# Reading an Antibody Interface on a Copper-Exporting ATPase

The surface this binder covers has two characters. One part is helical, with small greasy side chains set among acids and bases; the other is a strand edge with neighboring loops, rich in lysine. The target is a copper-exporting ATPase from Archaea, possibly a single domain of it; such proteins pump copper out of cells. The binder is an antibody Fv, a heavy chain (H:) paired with a light chain (L:).

All structures and outcomes here were computed, not measured at the bench, so whether any design really binds is unknown.

Target sequence: MAKTVLKIEGMSCGMCSNKVDQFLKKVNKVTAVTVDLKKGTAEVIHDGAKDEDLIRAVVDAGYKAKVKKGLF

Starting design: VH: QVHLVQSGAEVKKPGASVKVSCKASGYTFTNYSVHWVRQAPGQRLEWMGWIGALYGTTRYSQKFQDRVTITRDTSASTAYMELSSLRSEDTAVYYCALTDVLSTSFALDIWGQGTMVTVSS VL: DIVMTQSPDSLAVSLGERATINCKSSQNLSDSDFGKNYFAWYQQKPGQPPKLLFYWASTRASGVPDRFSGSGSGTDFTLTISSLQAEDVAVYYCHQNLGLVYTFGGGTKVEIK

A model of the two together, with the target as the first chain:
Amino acid sequence: MAKTVLKIEGMSCGMCSNKVDQFLKKVNKVTAVTVDLKKGTAEVIHDGAKDEDLIRAVVDAGYKAKVKKGLF
Amino acid sequence: QVHLVQSGAEVKKPGASVKVSCKASGYTFTNYSVHWVRQAPGQRLEWMGWIGALYGTTRYSQKFQDRVTITRDTSASTAYMELSSLRSEDTAVYYCALTDVLSTSFALDIWGQGTMVTVSS
Amino acid sequence: DIVMTQSPDSLAVSLGERATINCKSSQNLSDSDFGKNYFAWYQQKPGQPPKLLFYWASTRASGVPDRFSGSGSGTDFTLTISSLQAEDVAVYYCHQNLGLVYTFGGGTKVEIK
């Protein structure tokens, strides 16, 4: 199981986070989603889901997203 | 590079409907959100709505939401815009345009050639 | 909806002179999370679809000549053509893509004086 963190722009309400959660859970190979309104992030647990499909799901929900990349 | 080819010009009577097609070639259609923008003669560009790349979720401008339907056929790489209850003020060029969903710019960087719709009695 | 107000509605500029187009949004177009202004400029020549000139207010799209520049942030944006050429005769539109609904400015028609 892998974890991908998305940074989501413009997500400011509980209804917004529910829509993002629902759309991300529909992506193939996604097993769990945790949305944090305060941080503007979604943590996605999956078995090989493509980053591109996770981004597309958030965009379909009506928000802008990118994969949160760590610094080394 | 992605190219958009729209269906040909239409002449309609008031009260009719029009359905304009927008076919993408040269790339995977599912990478793009499709927007519809119209322009009446001598007037500004008006955004009508869009359809999302993954699930086909639609969002419409408030002005058009009661009359516009945006759909797609992903197997044909084609999006459609249908406008109902046509009036003379709907005479315009209708454009489809794409946003690369993975780009964070969300700008409309690929445009179809436009489809003239004339509404006259 | 976010209202986009362009000025002037039209302007006439001599060949080789500077053209300046302004656009004001009713709402701040920058987002603190991504640090970008969700604002674009388009050029439209007669009989053609619009062509993207700038995104993120000041980032040049591919193939746009160096004489064009985009500037501004927040609510106030400017498109500048440093030395107008004949092929620059067009209508220029500003555009916001921050919100759930996109909106365009009213356009600025640029002509040769």

Residues are numbered sequentially along each chain, not by an antibody scheme. In the starting model, CDR-H2 lies over target Phe23, Arg56, Ala57 and Asp60, while CDR-H3 reaches Glu52, Ile55, Val59 and Lys64. The light chain covers the strand edge around target Lys7, Glu9 and Lys64. Each design below was compared with the running best at that point.

## H:N31T and H:T57E

H:Asn31, in CDR-H1, hydrogen-bonded to target Arg56. H:Thr57, in CDR-H2, packed against target Phe23 and Asp60 and hydrogen-bonded to Asp60 through both side chain and backbone. The substitutions put threonine at 31 and an acid at 57.

Assessed H:N31T with H:T57E; the binder was predicted to perform like the running best, which stayed as it was. H:Thr31 still reached Arg56, now through its backbone. H:Glu57 kept its packing but lost both hydrogen bonds to Asp60, as might be expected when two acids meet. H:Leu54 gained packing on target Asp53, which may have helped offset that loss.

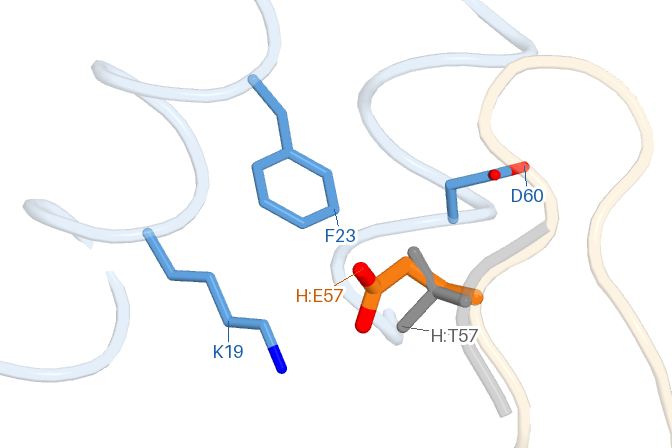
Close-up of H:T57E, with the old side chain gray, the new one orange, and target Lys19, Phe23 and Asp60 blue. Here and below, any dashes link polar atoms that lie close in one sampled model; only those that persist from model to model count as bonds in the text.

## H:T104E and H:F106Y

Both positions are in CDR-H3. H:Thr104 had no steady contact with the target, and H:Phe106 packed on target Val59 and Lys64. The substitutions introduced a negative charge at 104 and a hydroxyl on the ring at 106.

Logged H:T104E with H:F106Y. Computed affinity for the target: improved. This design became the running best. H:Glu104 now lay against target Lys66, and H:Tyr106 kept both of its neighbors while its side chain hydrogen-bonded to the backbone of target Ala65. A likely reason is that both changes added polar character beside a basic, polar strand edge, though the two effects cannot be separated.

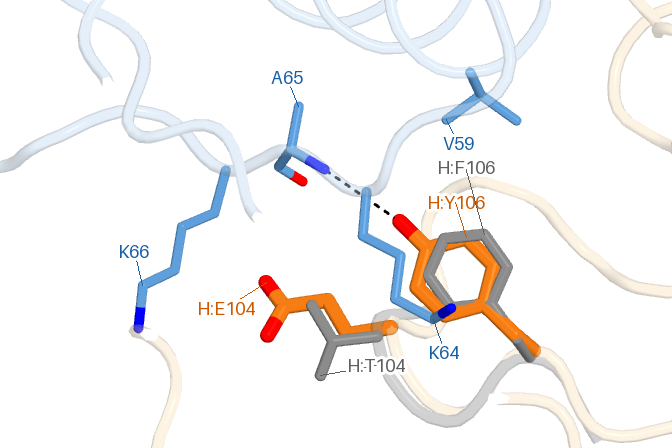
Close-up of H:F106Y and H:T104E, with target Val59, Lys64, Ala65 and Lys66.

## H:L54Y, L:Y38T and L:N97S

H:Leu54, in CDR-H2, packed on target Arg56 and Ala57, with a backbone hydrogen bond to Asp60. L:Tyr38, in CDR-L1, packed on target Lys64. L:Asn97, in CDR-L3, gave Lys64 a backbone hydrogen bond. The substitutions enlarged the first side chain and shortened the other two.

In the model, H:L54Y, L:Y38T and L:N97S together rendered the binder stickier toward the target, and this design was carried forward. H:Tyr54 kept its old contacts and added target Val27 and Asp53. L:Ser97 gained a side-chain hydrogen bond to Lys64, while L:Thr38 made only slight contact. The broader reach of an aromatic ring at 54 probably contributed, but no single substitution can be credited.

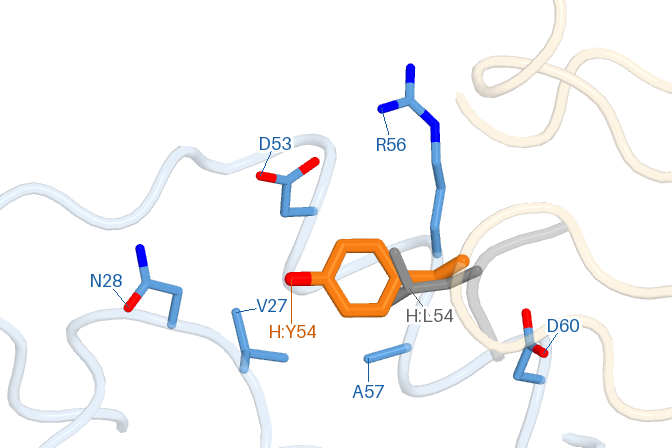
Close-up of H:L54Y, with target Val27, Asn28, Asp53, Arg56, Ala57 and Asp60.

## H:T30N, H:Y54E and L:G99R

H:Thr30, in CDR-H1, grazed target Arg56. H:Tyr54 packed across target Val27, Asp53, Arg56 and Ala57. L:Gly99, in CDR-L3, lay lightly against target Glu9 and Gly62. The substitutions brought in an amide, an acid and a base, respectively.

Assessed H:T30N, H:Y54E and L:G99R; the binder was predicted to underperform the running best, which was retained. H:Glu54 formed a salt bridge with target Arg56 but lost Val27 and sat close to Asp53, another acid. L:Arg99 made a backbone hydrogen bond to Glu9. Repulsion from Asp53 may have undercut the new salt bridge.

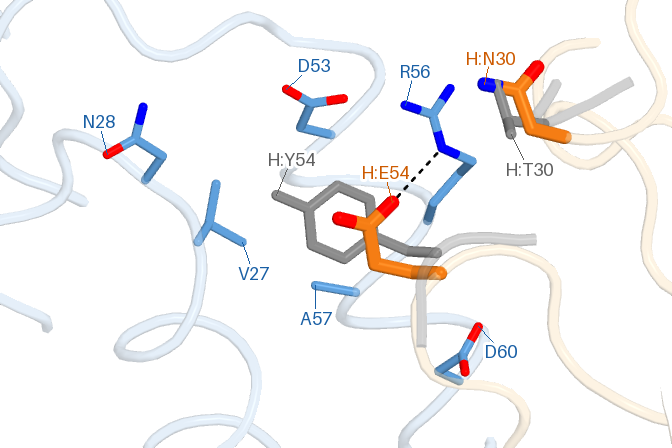
Close-up of H:Y54E and H:T30N, with target Val27, Asn28, Asp53, Arg56, Ala57 and Asp60.

## H:Y55W and L:L100D

H:Tyr55, in CDR-H2, packed on target Phe23, Lys26, Ala57 and Asp60, and its side chain hydrogen-bonded to the backbones of Phe23 and Val27. L:Leu100, in CDR-L3, packed on target Val59, Gly62, Tyr63 and Lys64. One substitution exchanged aromatic rings; the other replaced a greasy side chain with a charged one.

Logged H:Y55W with L:L100D. Predicted affinity for the target: much worsened. The running best was unchanged. H:Trp55 lost the side-chain hydrogen bonds and the contact with Ala57, and L:Asp100 kept only Gly62. Lost polar contacts on one side and lost greasy packing on the other could both have mattered.

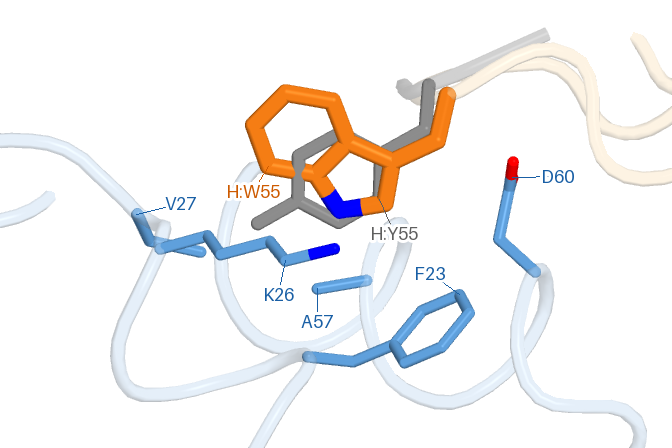
Close-up of H:Y55W, with target Phe23, Lys26, Val27, Ala57 and Asp60.

## H:N31T and H:G52N

H:Asn31 packed on target Arg56 and hydrogen-bonded to it. H:Gly52, in CDR-H2, passed close to target Asp60 with only slight contact. Threonine returned at 31, and a side chain was placed where glycine has none.

In the model, H:N31T with H:G52N rendered the binder far less sticky toward the target, so the running best stood. The prediction settled on no reliable placement, leaving no new contacts to interpret. H:N31T had been neutral in other company, so suspicion falls on H:G52N, perhaps because position 52 has little room for a side chain.

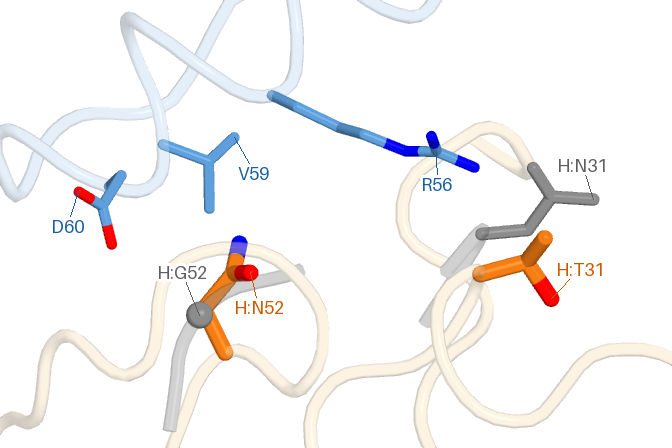
Close-up of H:G52N and H:N31T, with target Arg56, Val59 and Asp60.

## H:Y106H, L:D33Y and L:G99T

H:Tyr106 packed on target Lys64 and hydrogen-bonded to the backbone of Ala65. L:Asp33, in CDR-L1, formed a salt bridge with target Lys7. L:Gly99 touched target Glu9 and Gly62 lightly. The substitutions were histidine, tyrosine and threonine.

Assessed H:Y106H, L:D33Y and L:G99T; the binder was expected to underperform the running best, which was kept. H:His106 still packed on Lys64 but lost the link to Ala65. L:Tyr33 moved to target Ile8, Glu9, Lys39 and Gly40, giving up the salt bridge. L:Thr99 touched only Gly62. The new packing apparently did not make up for the lost polar contacts.

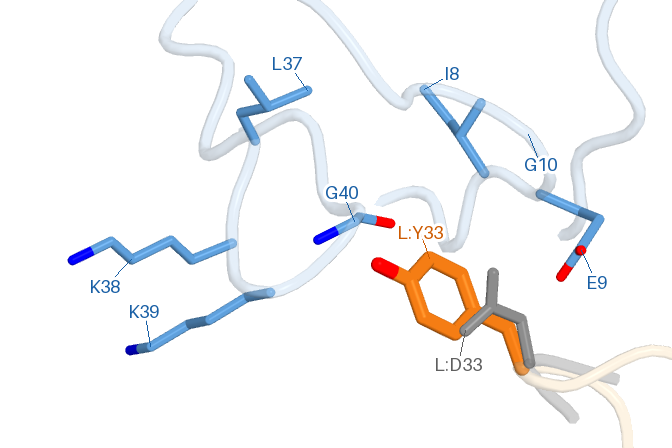
Close-up of L:D33Y, with target Ile8, Glu9, Gly10, Leu37, Lys38, Lys39 and Gly40.

## H:T30F, H:Y106F and L:T38I

H:Thr30 grazed target Arg56, H:Tyr106 held target Lys64 and the backbone of Ala65, and L:Thr38 lightly touched target Glu9 and Lys64. All three substitutions made the side chain greasier.

Logged H:T30F, H:Y106F and L:T38I. Modelled affinity for the target: worsened. The running best remained in place. H:Phe106 packed on Val59 and Lys64 but, without its hydroxyl, lost the hydrogen bond to Ala65. H:Phe30 gained nothing for its size, and L:Ile38 touched only Lys64. Greasy side chains may suit this polar edge poorly.

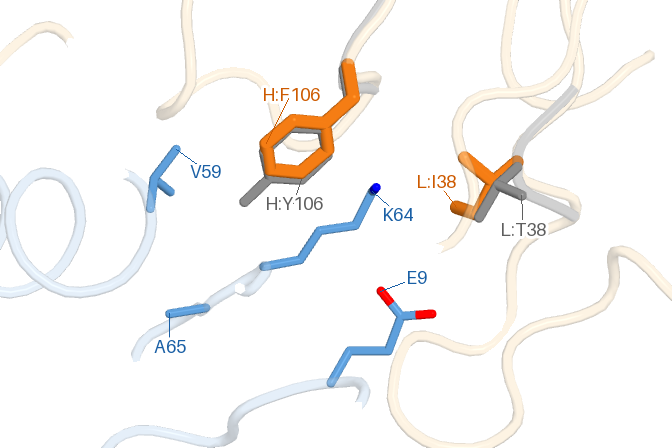
Close-up of H:Y106F and L:T38I, with target Glu9, Val59, Lys64 and Ala65.

## H:Y54P, H:Y106F and L:T38Y

H:Tyr54 packed on target Val27, Asp53, Arg56 and Ala57, with a backbone hydrogen bond to Asp60. H:Tyr106 and L:Thr38 had the contacts just described. Proline entered CDR-H2, while the other two positions returned to their starting residues.

In the model, H:Y54P, H:Y106F and L:T38Y rendered the binder far less sticky toward the target, and the running best held. H:Pro54 kept Arg56 and packed on Asp60, but lost its other packing and its backbone hydrogen bond; H:Ala53 lost its own backbone hydrogen bond to Asp60 too. L:Tyr38 packed on Lys64 again. Proline's rigid ring may have disturbed the loop, although the other changes could have contributed.

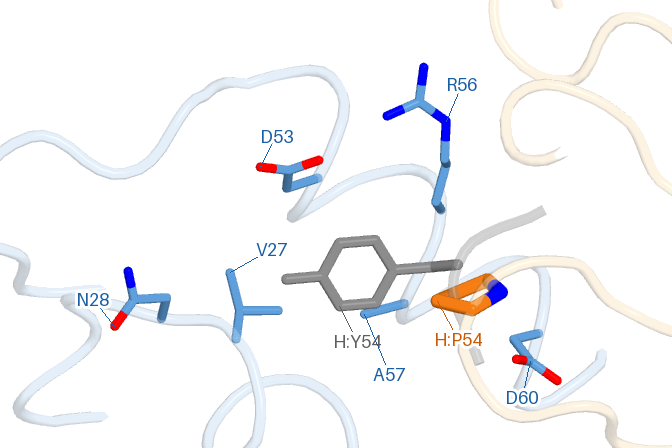
Close-up of H:Y54P, with target Val27, Asn28, Asp53, Arg56, Ala57 and Asp60.

## H:Y54F, H:Y55E and L:L98G

H:Tyr54 and H:Tyr55 sat side by side on the helical surface, with the contacts given earlier. L:Leu98, in CDR-L3, lightly touched target Glu9 and Lys64. The substitutions removed a hydroxyl, exchanged a ring for an acid, and removed a side chain.

Assessed H:Y54F, H:Y55E and L:L98G; the binder was predicted to underperform the running best, which was not replaced. H:Phe54 spread over more of the target, adding Phe23, Lys26 and Asp60 while losing Asp53. H:Glu55 formed a salt bridge with Lys26 but lost its side-chain hydrogen bonds and its packing on Ala57 and Asp60. That salt bridge may have been poor exchange for the ring's varied contacts.

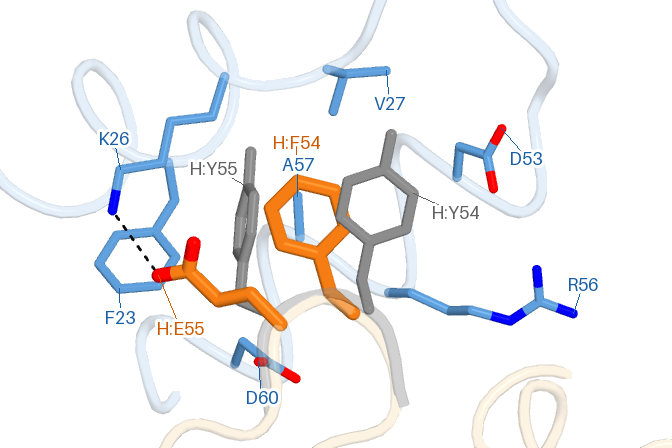
Close-up of H:Y54F and H:Y55E, with target Phe23, Lys26, Val27, Asp53, Arg56, Ala57 and Asp60.

## H:N31T and H:S33T

H:Asn31 again packed on and hydrogen-bonded to target Arg56. H:Ser33, also in CDR-H1, made slight contact with target Val59. Both positions became threonine.

Logged H:N31T with H:S33T. Expected affinity for the target: improved. This design became the running best. H:Thr31 held Arg56 through a backbone hydrogen bond, and H:Thr33 still only grazed Val59. These modest changes do not explain the gain.

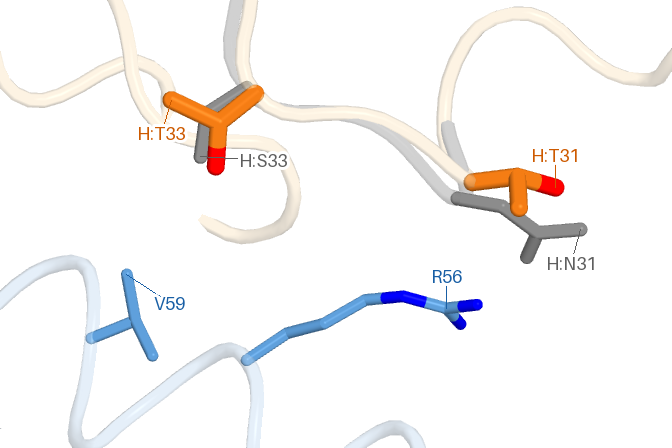
Close-up of H:N31T and H:S33T, with target Arg56 and Val59.

## H:Y54N and L:T38V

H:Tyr54 retained its broad packing on target Val27, Asp53, Arg56 and Ala57. L:Thr38 still touched target Glu9 and Lys64 lightly. The substitutions placed a small amide at 54 and a greasy side chain at 38.

In the model, H:Y54N with L:T38V rendered the binder far less sticky toward the target, and the running best was retained. H:Asn54 hydrogen-bonded to the backbone of Asp53 but packed only on Arg56. L:Val38 touched only Lys64. The smaller side chain at 54 probably gave up too much surface.

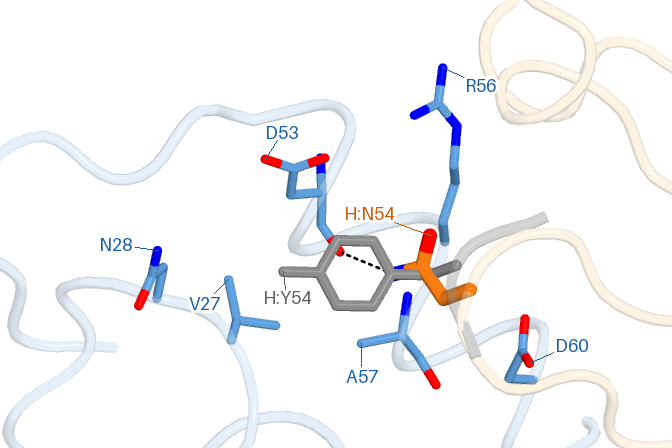
Close-up of H:Y54N, with target Val27, Asn28, Asp53, Arg56, Ala57 and Asp60.

## H:Y54H and H:L102Y

H:Tyr54 was as before, and H:Leu102, in CDR-H3, packed on target Glu52 and Ile55. The substitutions were a smaller aromatic ring at 54 and a larger one at 102.

Assessed H:Y54H with H:L102Y; the binder was predicted to underperform the running best, which carried on. H:His54 kept everything except Val27, and H:Tyr102 kept both old neighbors. H:Trp50 lost its packing on Asp60. The reduced reach at 54 may have played a part, but the contacts give only a partial explanation.

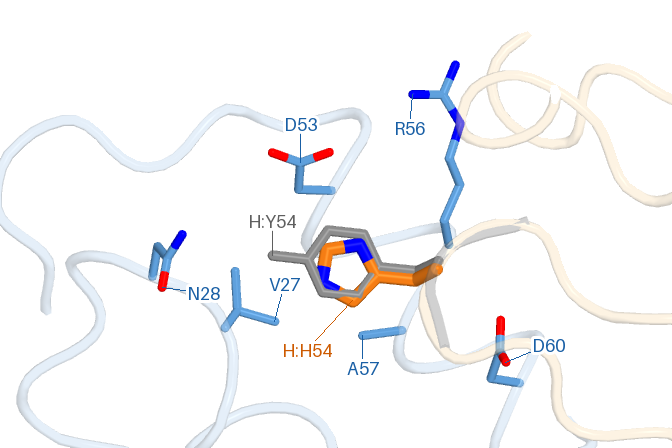
Close-up of H:Y54H, with target Val27, Asn28, Asp53, Arg56, Ala57 and Asp60.

## H:G52D and L:T38R

H:Gly52 lay close to target Asp60, and L:Thr38 near target Glu9 and Lys64. The substitutions added an acid at the first position and a base at the second.

Logged H:G52D with L:T38R. Computed affinity for the target: much worsened. The running best was unchanged. No dependable pose emerged, so new contacts cannot be described. Like charges may have met at both sites, Asp52 near Asp60 and Arg38 near Lys64.

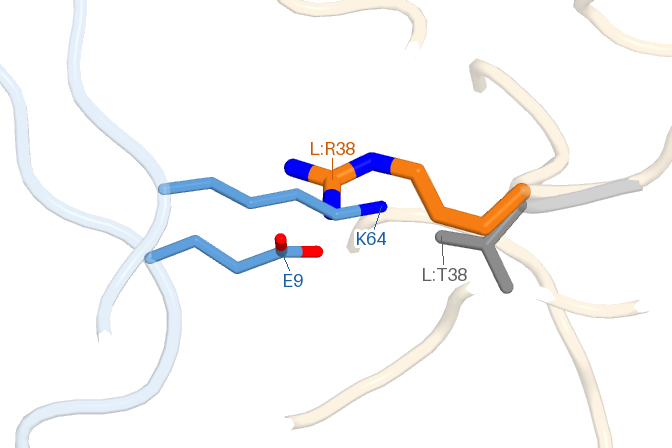
Close-up of L:T38R, with the variant laid onto the earlier design's pose and target Glu9 and Lys64 drawn.

## H:W50Y and H:G52Y

H:Trp50, in CDR-H2, packed on target Asp60 and Gly62, with H:Gly52 close by. Tyrosine was placed at both positions, shrinking one side chain and adding a large one at the other.

In the model, H:W50Y with H:G52Y rendered the binder far less sticky toward the target, and the running best stood. Again the prediction did not settle on a trustworthy pose. Crowding from a bulky ring at 52 is a plausible cause, but the loss of tryptophan cannot be excluded.

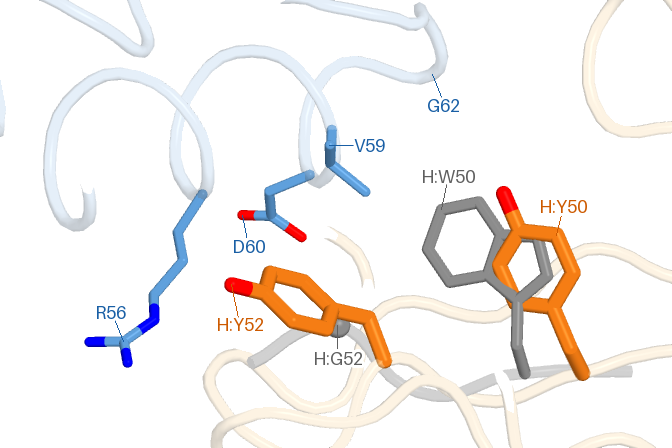
Close-up of H:G52Y and H:W50Y, with target Arg56, Val59, Asp60 and Gly62.

## H:T57S and L:D33N

H:Thr57 packed on target Asp60 and hydrogen-bonded to it through side chain and backbone. L:Asp33 now made only slight contact with target Glu9. Serine keeps the hydroxyl at 57; asparagine removes the charge at 33.

Assessed H:T57S with L:D33N; the binder was predicted to perform like the running best, which was left in place. H:Ser57 reproduced every contact of threonine, as its shared hydroxyl would suggest. L:Asn33 gained hydrogen bonds to target Lys7 and the backbone of Ile8, yet no overall gain was predicted.

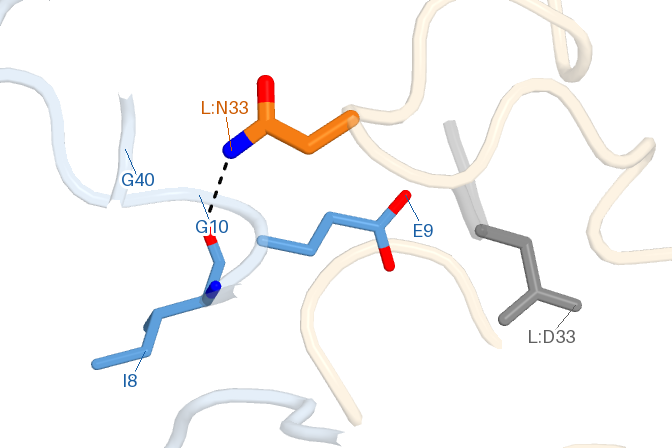
Close-up of L:D33N, with the old binder laid onto the new pose and target Ile8, Glu9, Gly10 and Gly40 drawn.

## The best design

The overall best was the design that introduced H:N31T and H:S33T, on top of H:L54Y, H:T104E, H:F106Y, L:Y38T and L:N97S. It was predicted to be far better than the starting design.

Final design: VH: QVHLVQSGAEVKKPGASVKVSCKASGYTFTTYTVHWVRQAPGQRLEWMGWIGAYYGTTRYSQKFQDRVTITRDTSASTAYMELSSLRSEDTAVYYCALTDVLSESYALDIWGQGTMVTVSS VL: DIVMTQSPDSLAVSLGERATINCKSSQNLSDSDFGKNTFAWYQQKPGQPPKLLFYWASTRASGVPDRFSGSGSGTDFTLTISSLQAEDVAVYYCHQSLGLVYTFGGGTKVEIK

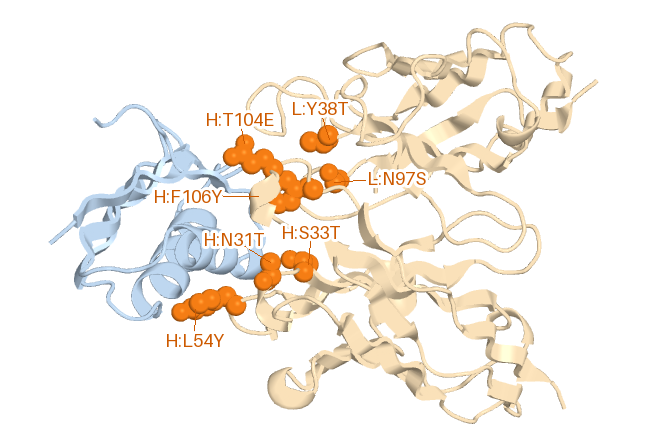
The whole final complex, with the target pale blue, the binder pale orange, and the side chains that differ from the start shown as orange spheres.

## What this target wants from a binder

The predictions favor a CDR-H2 that lies closely on the helical surface. Tyrosine at H:54 suits the patch formed by target Val27, Asp53, Arg56 and Ala57: glutamate, proline, phenylalanine, asparagine and histidine all appeared in weaker designs, though always with other changes. H:Tyr55 combines ring packing with side-chain hydrogen bonds, and neither tryptophan nor glutamate matched it in the combinations tried. H:Gly52 is best left without a side chain, since all three replacements came with a large predicted loss and no reliable pose. H:57 is more forgiving; designs with glutamate or serine there held level.

At the lysine-rich edge, the predictions favor polar partners that can also pack. H:Tyr106 does both, and phenylalanine or histidine there appeared only in weaker designs once tyrosine was in place. H:Glu104 suits target Lys66, and L:Ser97 offers Lys64 two hydrogen bonds. L:Leu100 supplies greasy packing, and aspartate in its place accompanied a large loss. Position L:38 remains unresolved, because every change there came with others.

Two cautions follow. A new salt bridge did not rescue a design that gave up a tyrosine's broad contacts, as H:Y54E and H:Y55E suggest. An acid near target Asp53 or Asp60 is a risk, but not a certain loss, as H:T57E showed.